# Substitutions in a nanobody against a clostridial metallo-hydrolase

The target is a putative metallo-hydrolase from Clostridium sp., and the sequence used here may be just one domain of it. The site lies toward its C-terminal end, where helical residues adjoin several loops. The binder is a nanobody of 125 residues.

Target sequence: MKFIEQRKMAFGKMKRADHFLKEGDEFIFSGKKVEIIETPGHSRGSLSYYVDGLLFSGDVLFQNSVGRTDLPGGNMEELLYSIKEKLMKLPGETRVFPGHGPETTLAMEKAFNGYLR

Starting nanobody: QVQLVESGGGSVQAGGSLRLSCAASGNLSSFYVMGWFRQGPGKEREGVASIRISDGRTYYTDSVKGRFTISQDNAKNTIYLQMNSLKPEDTAMYFCAGISASSARYYGGGELDYWGRGTQVTVSS

Predicted complex (target, then binder):
């Protein structure tokens, strides 16, 4: 619990500054390499962070749902591409921690999420 | 290769119940997730329910929540789907499927690579 909540808080602060970060950038957080994945579709600048088998998906991927795309900068085709062609290339057992709501895994969402089938 | 064999299908009137079983030829612990899919006439295959084998966490599609229950019995290497309050729209071929624990670790892995032959469920009004 504390480890996951600390990571959510830290990545939340980084998201406010993430217009300076891009896909391919890496950094070290608590001794672990963090990969940055550009995942636009909810917003043009949406990023997801992968570290140590954990994916912090912000407002991109949720349990049995996906991010809303009806605001300026939103695009459902782009969002689905980000999820299907980028996030789903990670290991299926990757645990997903959305910006809000319950955790899930990529394998569960690939198999059962109605927005992704 | 572990094989999955479904049983328990049949015909029942609306409002009735059926229990499907899916027996694995090996330990359930070799799976990351097992679950049930169904395909009605002229429809695409859809997920119904799944269970993460390591901790028993379940998922249900909205149309079956409150009516269907997935469970596992590790001693018998079997998962079950208890289907209550059946409706004609539940008529479908039901398939047991699984994601192996080993494949779930790979990039792009976690595919539903294990499938049973299916068992028919027919619900008449």
């Amino acid at each position: 619990m504390k480890f996951i909540e600390q990571r959510k808080m830290a990545f939340g602060k980084m998201k406010r500054a993430d217009h300076f970060l891009k896909e391919g950038d890496e950094f070290i957080f608590s001794g672990k390499k963090v990969e940055i994945i550009e995942t636009p579709g909810h917003s043009r600048g949406s990023l997801s962070y992968y570290v140590d088998g954990l994916l912090f998906s912000g407002d991109v991927l949720f349990q049995n749902s996906v991010g809303r795309t009806d605001l300026p900068g939103g695009n459902m085709e782009e969002l689905l591409y980000s999820i299907k062609e980028k996030l789903m290339k990670l290991p299926g057992e990757t645990r997903v921690f959305p910006g809000h709501g319950p955790e899930t895994t990529l394998a569960m969402e690939k198999a059962f999420n109605g927005y992704l089938r | 290769q572990v094989q999955l064999v479904e049983s328990g299908g049949g015909s029942v009137q609306a409002g009735g119940s059926l229990r499907l079983s899916c027996a694995a030829s090996g330990n359930l612990s070799s799976f990351y997730v097992m679950g049930w899919f169904r395909q009605g006439p002229g429809k695409e295959r859809e997920g119904v329910a799944s269970i993460r084998i390591s901790d028993g966490r379940t998922y249900y599609t909205d149309s079956v929540k409150g009516r269907f229950t997935i469970s596992q019995d590790n001693a018998k290497n079997t998962i079950y789907l208890q289907m209550n309050s059946l409706k004609p729209e539940d008529t479908a071929m039901y398939f047991c499927a699984g994601i192996s624990a080993s494949s779930a670790r790979y990039y792009g892995g976690g595919e539903l690579d294990y499938w049973g032959r299916g068992t028919q469920v027919t619900v008449s009004s």

Residues are numbered sequentially along each chain, without an antibody numbering scheme. All structures and binding effects described here are computed, and none has been measured.

In the starting model, the nanobody's CDR3 runs along target residues K89 to E93, pairing backbone with backbone, and also reaches target K110 and A111. In CDR1, Y32 lies against target E93, T105 and A107. Nanobody F37, S50 and Y59 gather around target F112, while R57 hydrogen-bonds to the backbone of target E103. Each design below makes one substitution in the best design so far and is compared with it.

## 1. G109H

Nanobody G109, in CDR3, hydrogen-bonds through its backbone to target K110. With histidine here, the design is predicted to bind more weakly than the starting nanobody. The model cannot place it with confidence, so its contacts are unknown. Glycine permits backbone angles that other residues resist, and the loop may rely on that freedom.

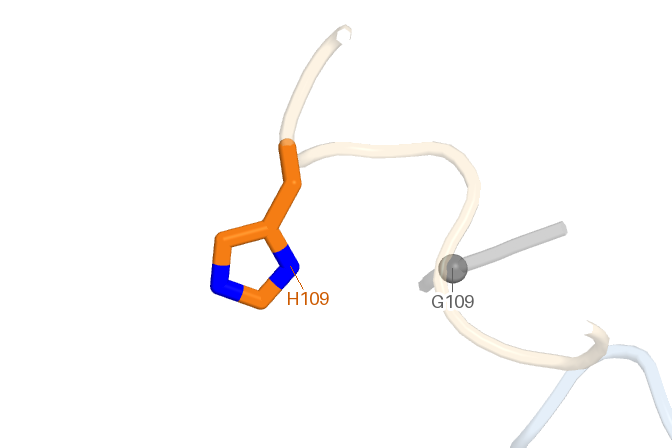
G109H laid onto the earlier pose, with the old residue gray and the new one orange; target residues, blue in these close-ups, are too distant to be drawn here. Throughout, dashed lines are the polar contacts of just the one model drawn; the text follows the consensus of the predictions, so the two can differ.

## 2. G108N

The neighboring CDR3 glycine, G108, forms backbone hydrogen bonds with the main chain of target K89 and L90. Its replacement by asparagine scores below the starting design and yields no reliable binding geometry. Such pairing brings the chains close together, and an added side chain may crowd the junction or alter the turn.

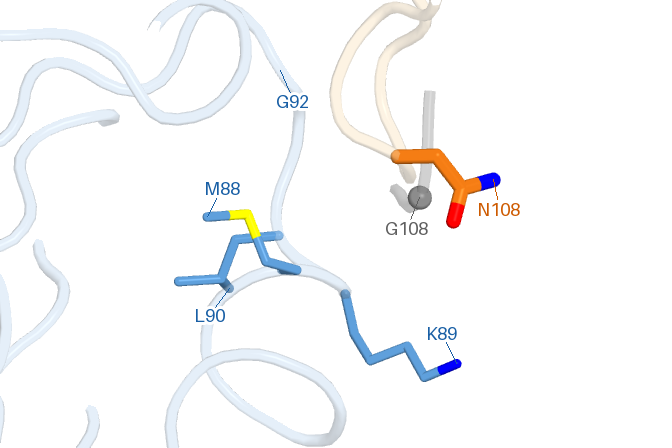
G108N with target M88, K89, L90 and G92.

## 3. A104M

Nanobody A104, also in CDR3, pairs its backbone with that of target G92 and E93. Methionine in its place is predicted to bind more weakly, and the complex is too uncertain for contacts to be read. A long side chain could be hard to accommodate where the main chains meet.

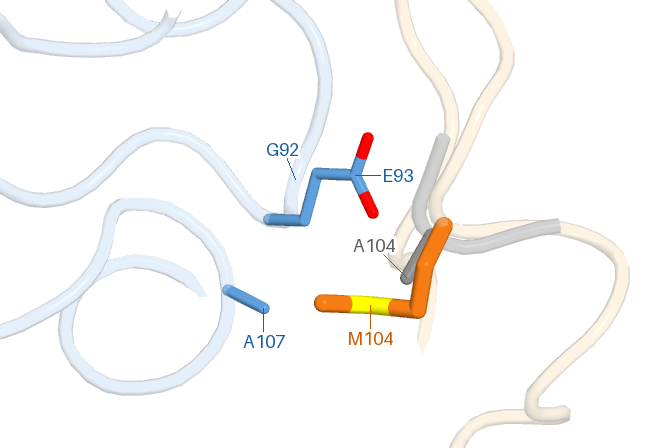
A104M beside target G92, E93 and A107.

## 4. G109T

This design puts threonine at nanobody G109, whose backbone bonds to target K110. It scores below the starting nanobody, with no dependable placement on the target. Threonine is smaller than histidine and branches next to the backbone. That such different residues both lose ground suggests that the loop needs glycine's flexibility.

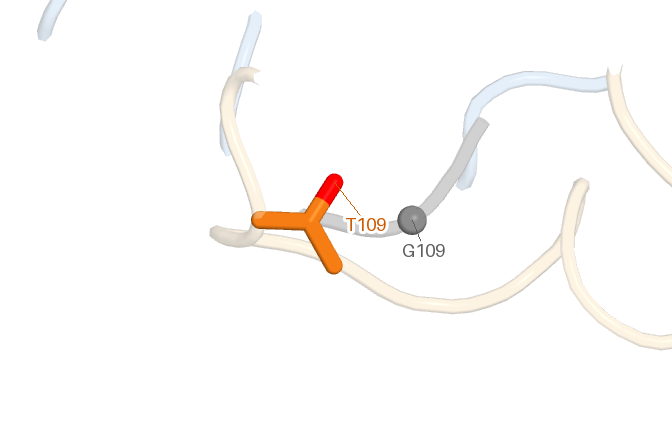
G109T overlaid on the earlier pose, with no target residue near enough to show.

## 5. A104L

Leucine replaces nanobody A104, the backbone partner of target G92 and E93. Predicted binding is weaker, and the model settles on no convincing arrangement. Branched leucine and unbranched methionine both trail alanine, so extra hydrophobic bulk appears to be a poor fit beside this target loop.

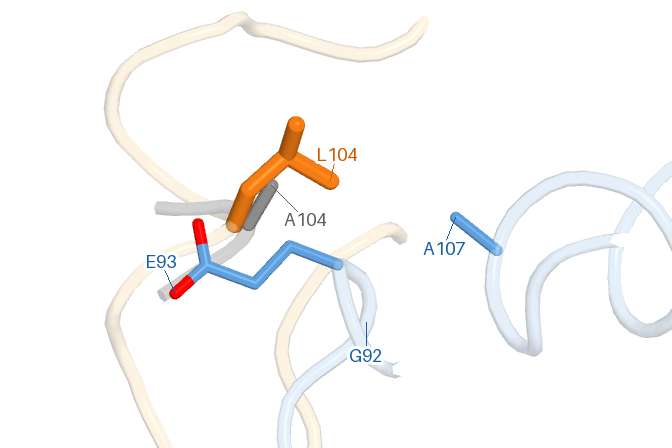
A104L with target G92, E93 and A107.

## 6. L112Q

In CDR3, nanobody L112 rests against target A111. The glutamine variant scores below the starting design, and its position on the target is uncertain. Alanine offers a methyl group and no side-chain hydrogen-bonding partner, so a polar amide is probably a poorer neighbor for it than leucine.

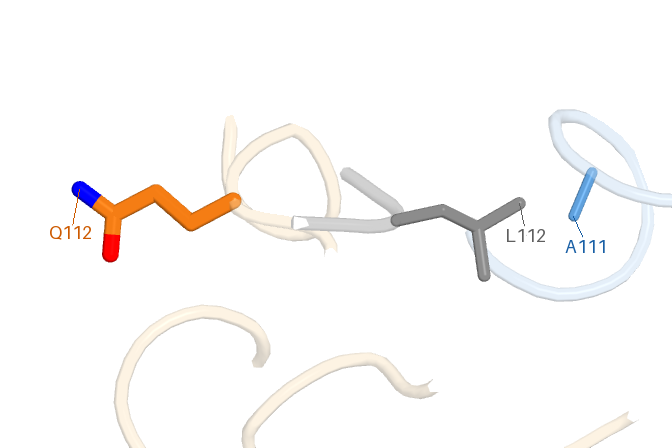
L112Q placed on the earlier pose, next to target A111.

## 7. V33N

Nanobody V33, in CDR1, only grazes target M108 and F112. Asparagine here is predicted to bind more weakly and leaves the docking unresolved. Both target residues are hydrophobic, and an amide beside them could lose water without finding a new partner. Valine may also help support the nanobody's own fold.

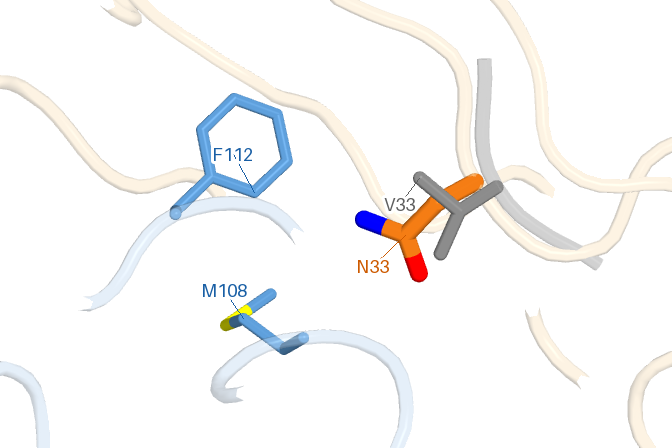
V33N near target M108 and F112.

## 8. R105T

The CDR3 residue R105 lies against target E93. Changing it to threonine gives a design that scores below the starting one, without a trustworthy model of the complex. No salt bridge is seen in the original contact, but arginine's length and positive charge plausibly suit an acidic neighbor, and threonine supplies neither.

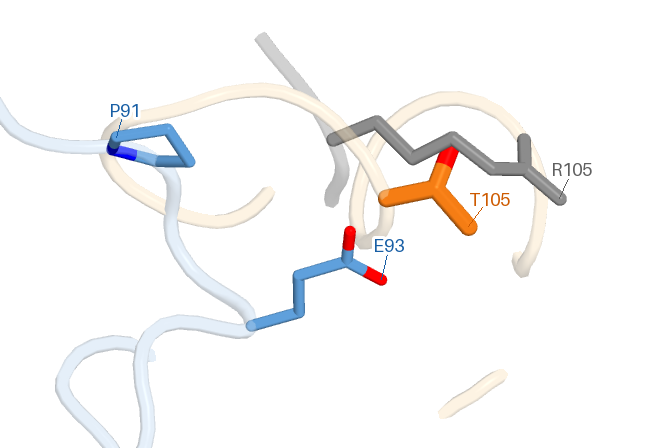
R105T superposed on the earlier pose, with target P91 and E93.

## 9. G110S

Nanobody G110, in CDR3, makes only glancing contact with target G92, A107 and K110. Serine at this position is predicted to bind more weakly, and no well-defined complex emerges. Since serine adds little volume, either the space is very tight or the loop needs a conformation that glycine adopts more easily.

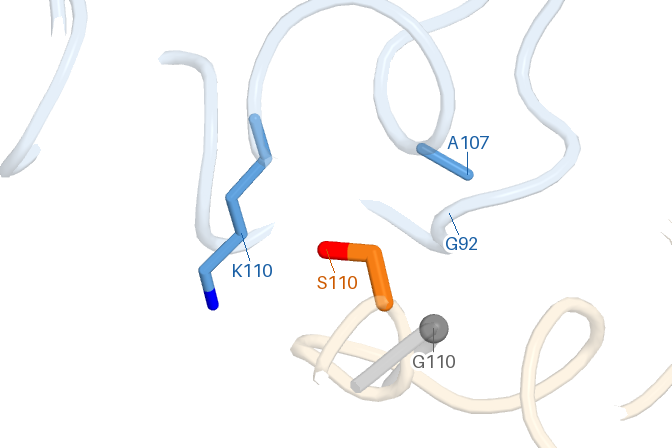
G110S among target G92, A107 and K110.

## 10. G110M

Here methionine replaces nanobody G110, which brushes target G92, A107 and K110. The design scores below the starting nanobody and cannot be positioned reliably. A small polar residue and a long hydrophobic one both fall short, which suggests that the trouble lies in having a side chain at all.

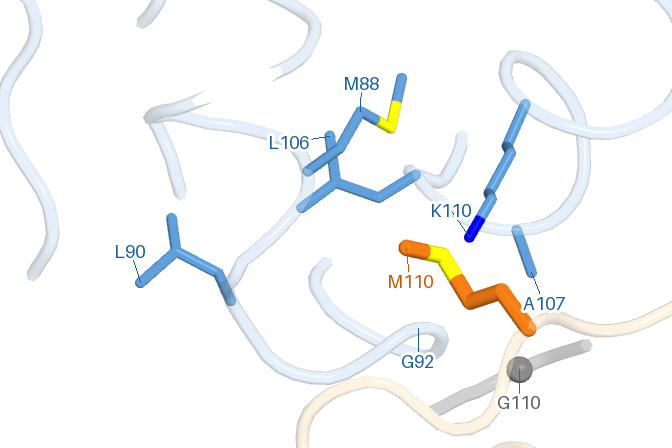
G110M with target M88, L90, G92, L106, A107 and K110.

## 11. A104N

Asparagine offers a polar alternative to nanobody A104, at the backbone pairing with target G92 and E93. It is predicted to bind more weakly, and its binding mode remains in doubt. Methionine, leucine and asparagine all exceed alanine in size, making bulk a likelier cause than polarity. The starting nanobody remains the best design so far.

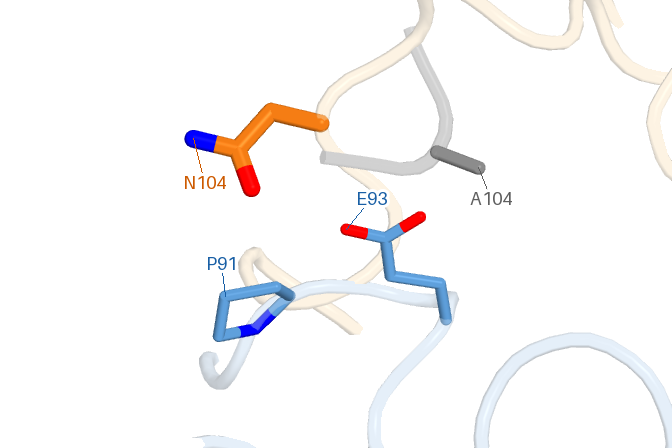
A104N mapped onto the earlier pose, beside target P91 and E93.

## 12. R52K

In CDR2, nanobody R52 makes marginal contact with target T105. Lysine, which keeps the positive charge, is predicted to bind more tightly, and R52K is carried forward.

K52 has no persistent contact with the target, and nanobody R57 loses its hydrogen bond to the backbone of target E103. These contacts do not explain the gain. Possibly arginine's broad guanidinium group fits awkwardly in this spot.

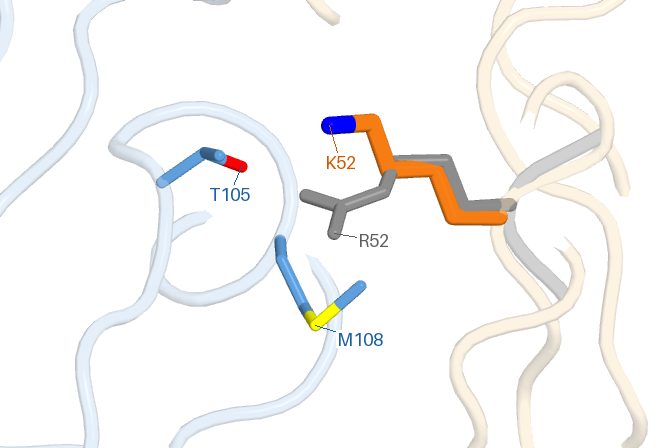
R52K with target T105 and M108.

## 13. K52H

Histidine now replaces nanobody K52, which has no lasting hold on the target. The design scores about level with the best design so far, so lysine stays.

H52 packs against target T105 and M108, and nanobody S50 gains contact with M108 as well. The additional contacts bring no clear predicted benefit. Because histidine is usually neutral, a positive charge seems dispensable here; what it shares with lysine is being smaller than arginine.

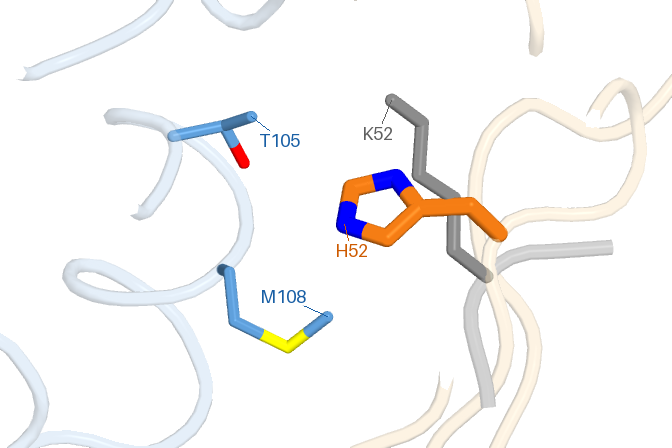
K52H with target T105 and M108.

## 14. Y59M

Nanobody Y59, in CDR2, hydrogen-bonds to target N64 and packs against N64 and F112. With methionine, the design scores above the best design so far, and Y59M joins R52K.

M59 gives up the tyrosine's hydrogen bond but lies across target Q63, N64, M108, E109 and F112. The backbone of nanobody Y60 now bonds to target N64. A flexible, nonpolar chain probably follows this uneven surface better than a rigid ring, while the asparagine still finds a polar partner.

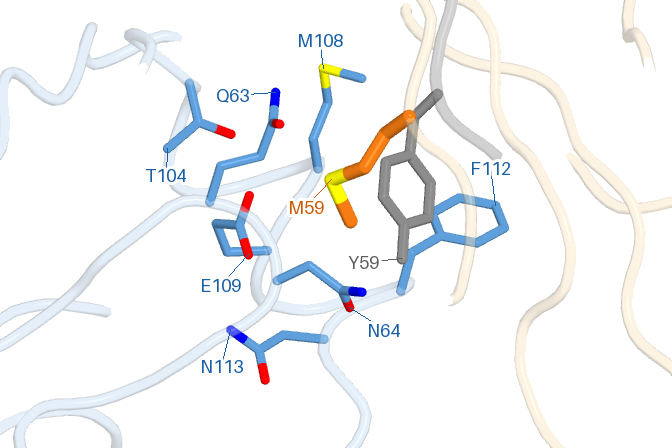
Y59M with target Q63, N64, T104, M108, E109, F112 and N113.

## 15. Y32H

In CDR1, nanobody Y32 packs against target E93, T105 and A107 and hydrogen-bonds to T105. The histidine variant is predicted to bind far more tightly than the best design so far, and Y32H is retained.

H32 keeps the packing with target E93 and T105 and the hydrogen bond to T105, but no longer rests on A107. Nanobody K52 now packs against target T105. Like charges also draw together, with nanobody K52 near target R95 and nanobody D55 near target E103, which would ordinarily be unfavorable. The smaller ring may let the surfaces settle closer while preserving the polar contact, although the contacts alone do not account for so large a gain.

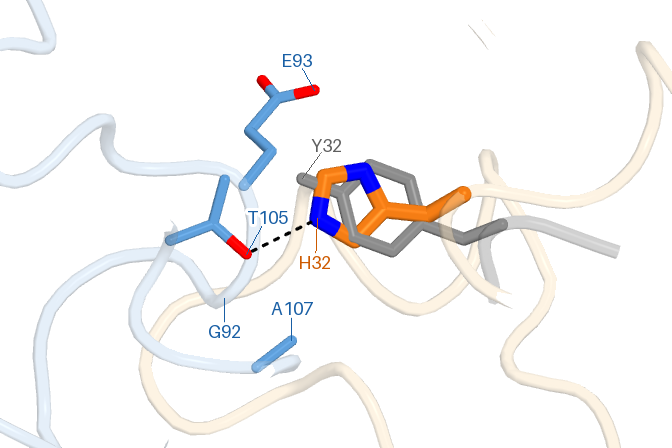
Y32H with target G92, E93, T105 and A107.

## 16. T58H

Nanobody T58, in CDR2, hydrogen-bonds through its backbone to target Q63. Histidine leaves predicted binding essentially unchanged, and threonine is kept.

H58 only skims target Q63 and M108, and the backbone bond is no longer seen. That bond may contribute little, and the ring appears to find nothing substantial to pack against.

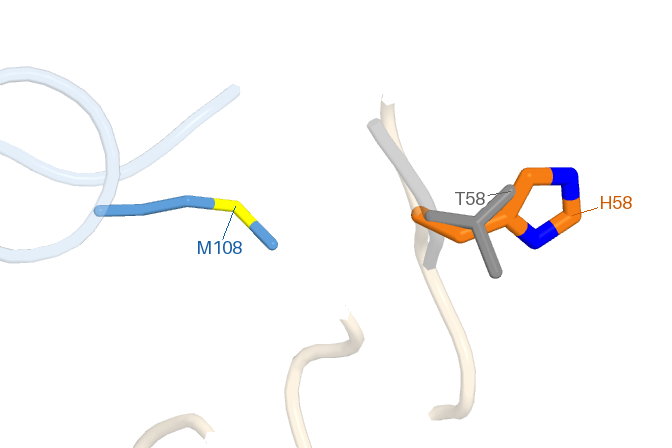
T58H beside target M108.

## The resulting nanobody

The best design overall carries Y32H, R52K and Y59M. It scores far above the starting nanobody, and its interface is modelled with confidence.

Final sequence: QVQLVESGGGSVQAGGSLRLSCAASGNLSSFHVMGWFRQGPGKEREGVASIKISDGRTMYTDSVKGRFTISQDNAKNTIYLQMNSLKPEDTAMYFCAGISASSARYYGGGELDYWGRGTQVTVSS

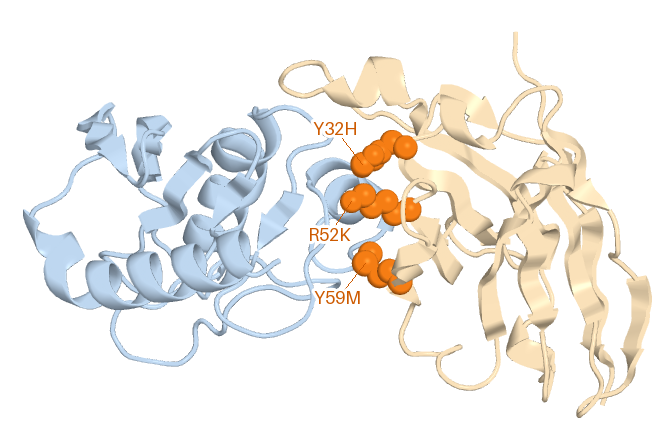
The whole final complex, with the target pale blue, the nanobody pale orange and the side chains that differ from the start as orange spheres.

## What this target wants from a binder

The predictions favor a CDR3 that pairs its backbone with the target's K89 to E93 stretch, through nanobody A104, Y106 and G108. They favor small alanine at nanobody position 104 and glycine at 108, 109 and 110, where every larger residue tried scores lower. Around this pairing, nanobody R105 lies on target E93, Y107 on target L90 and P91, and L112 on target A111, while nanobody E111 forms a salt bridge with target K110.

The target's M108 and F112 appear to want nonpolar cover, supplied in the final model by nanobody V33, F37 and flexible M59. Beside target E93 and T105, the predictions prefer a compact hydrogen-bonding ring, histidine, at nanobody position 32. Lysine or histidine serves at position 52. Nanobody R57 adds a salt bridge to target E103, though no substitution tests its value.

The predictions disfavor added bulk at the small CDR3 residues, polar amides in place of nanobody V33 or L112, and threonine in place of R105. Across these designs, preserving the CDR3 and fitting smaller side chains into CDR1 and CDR2 gives the strongest predicted binding.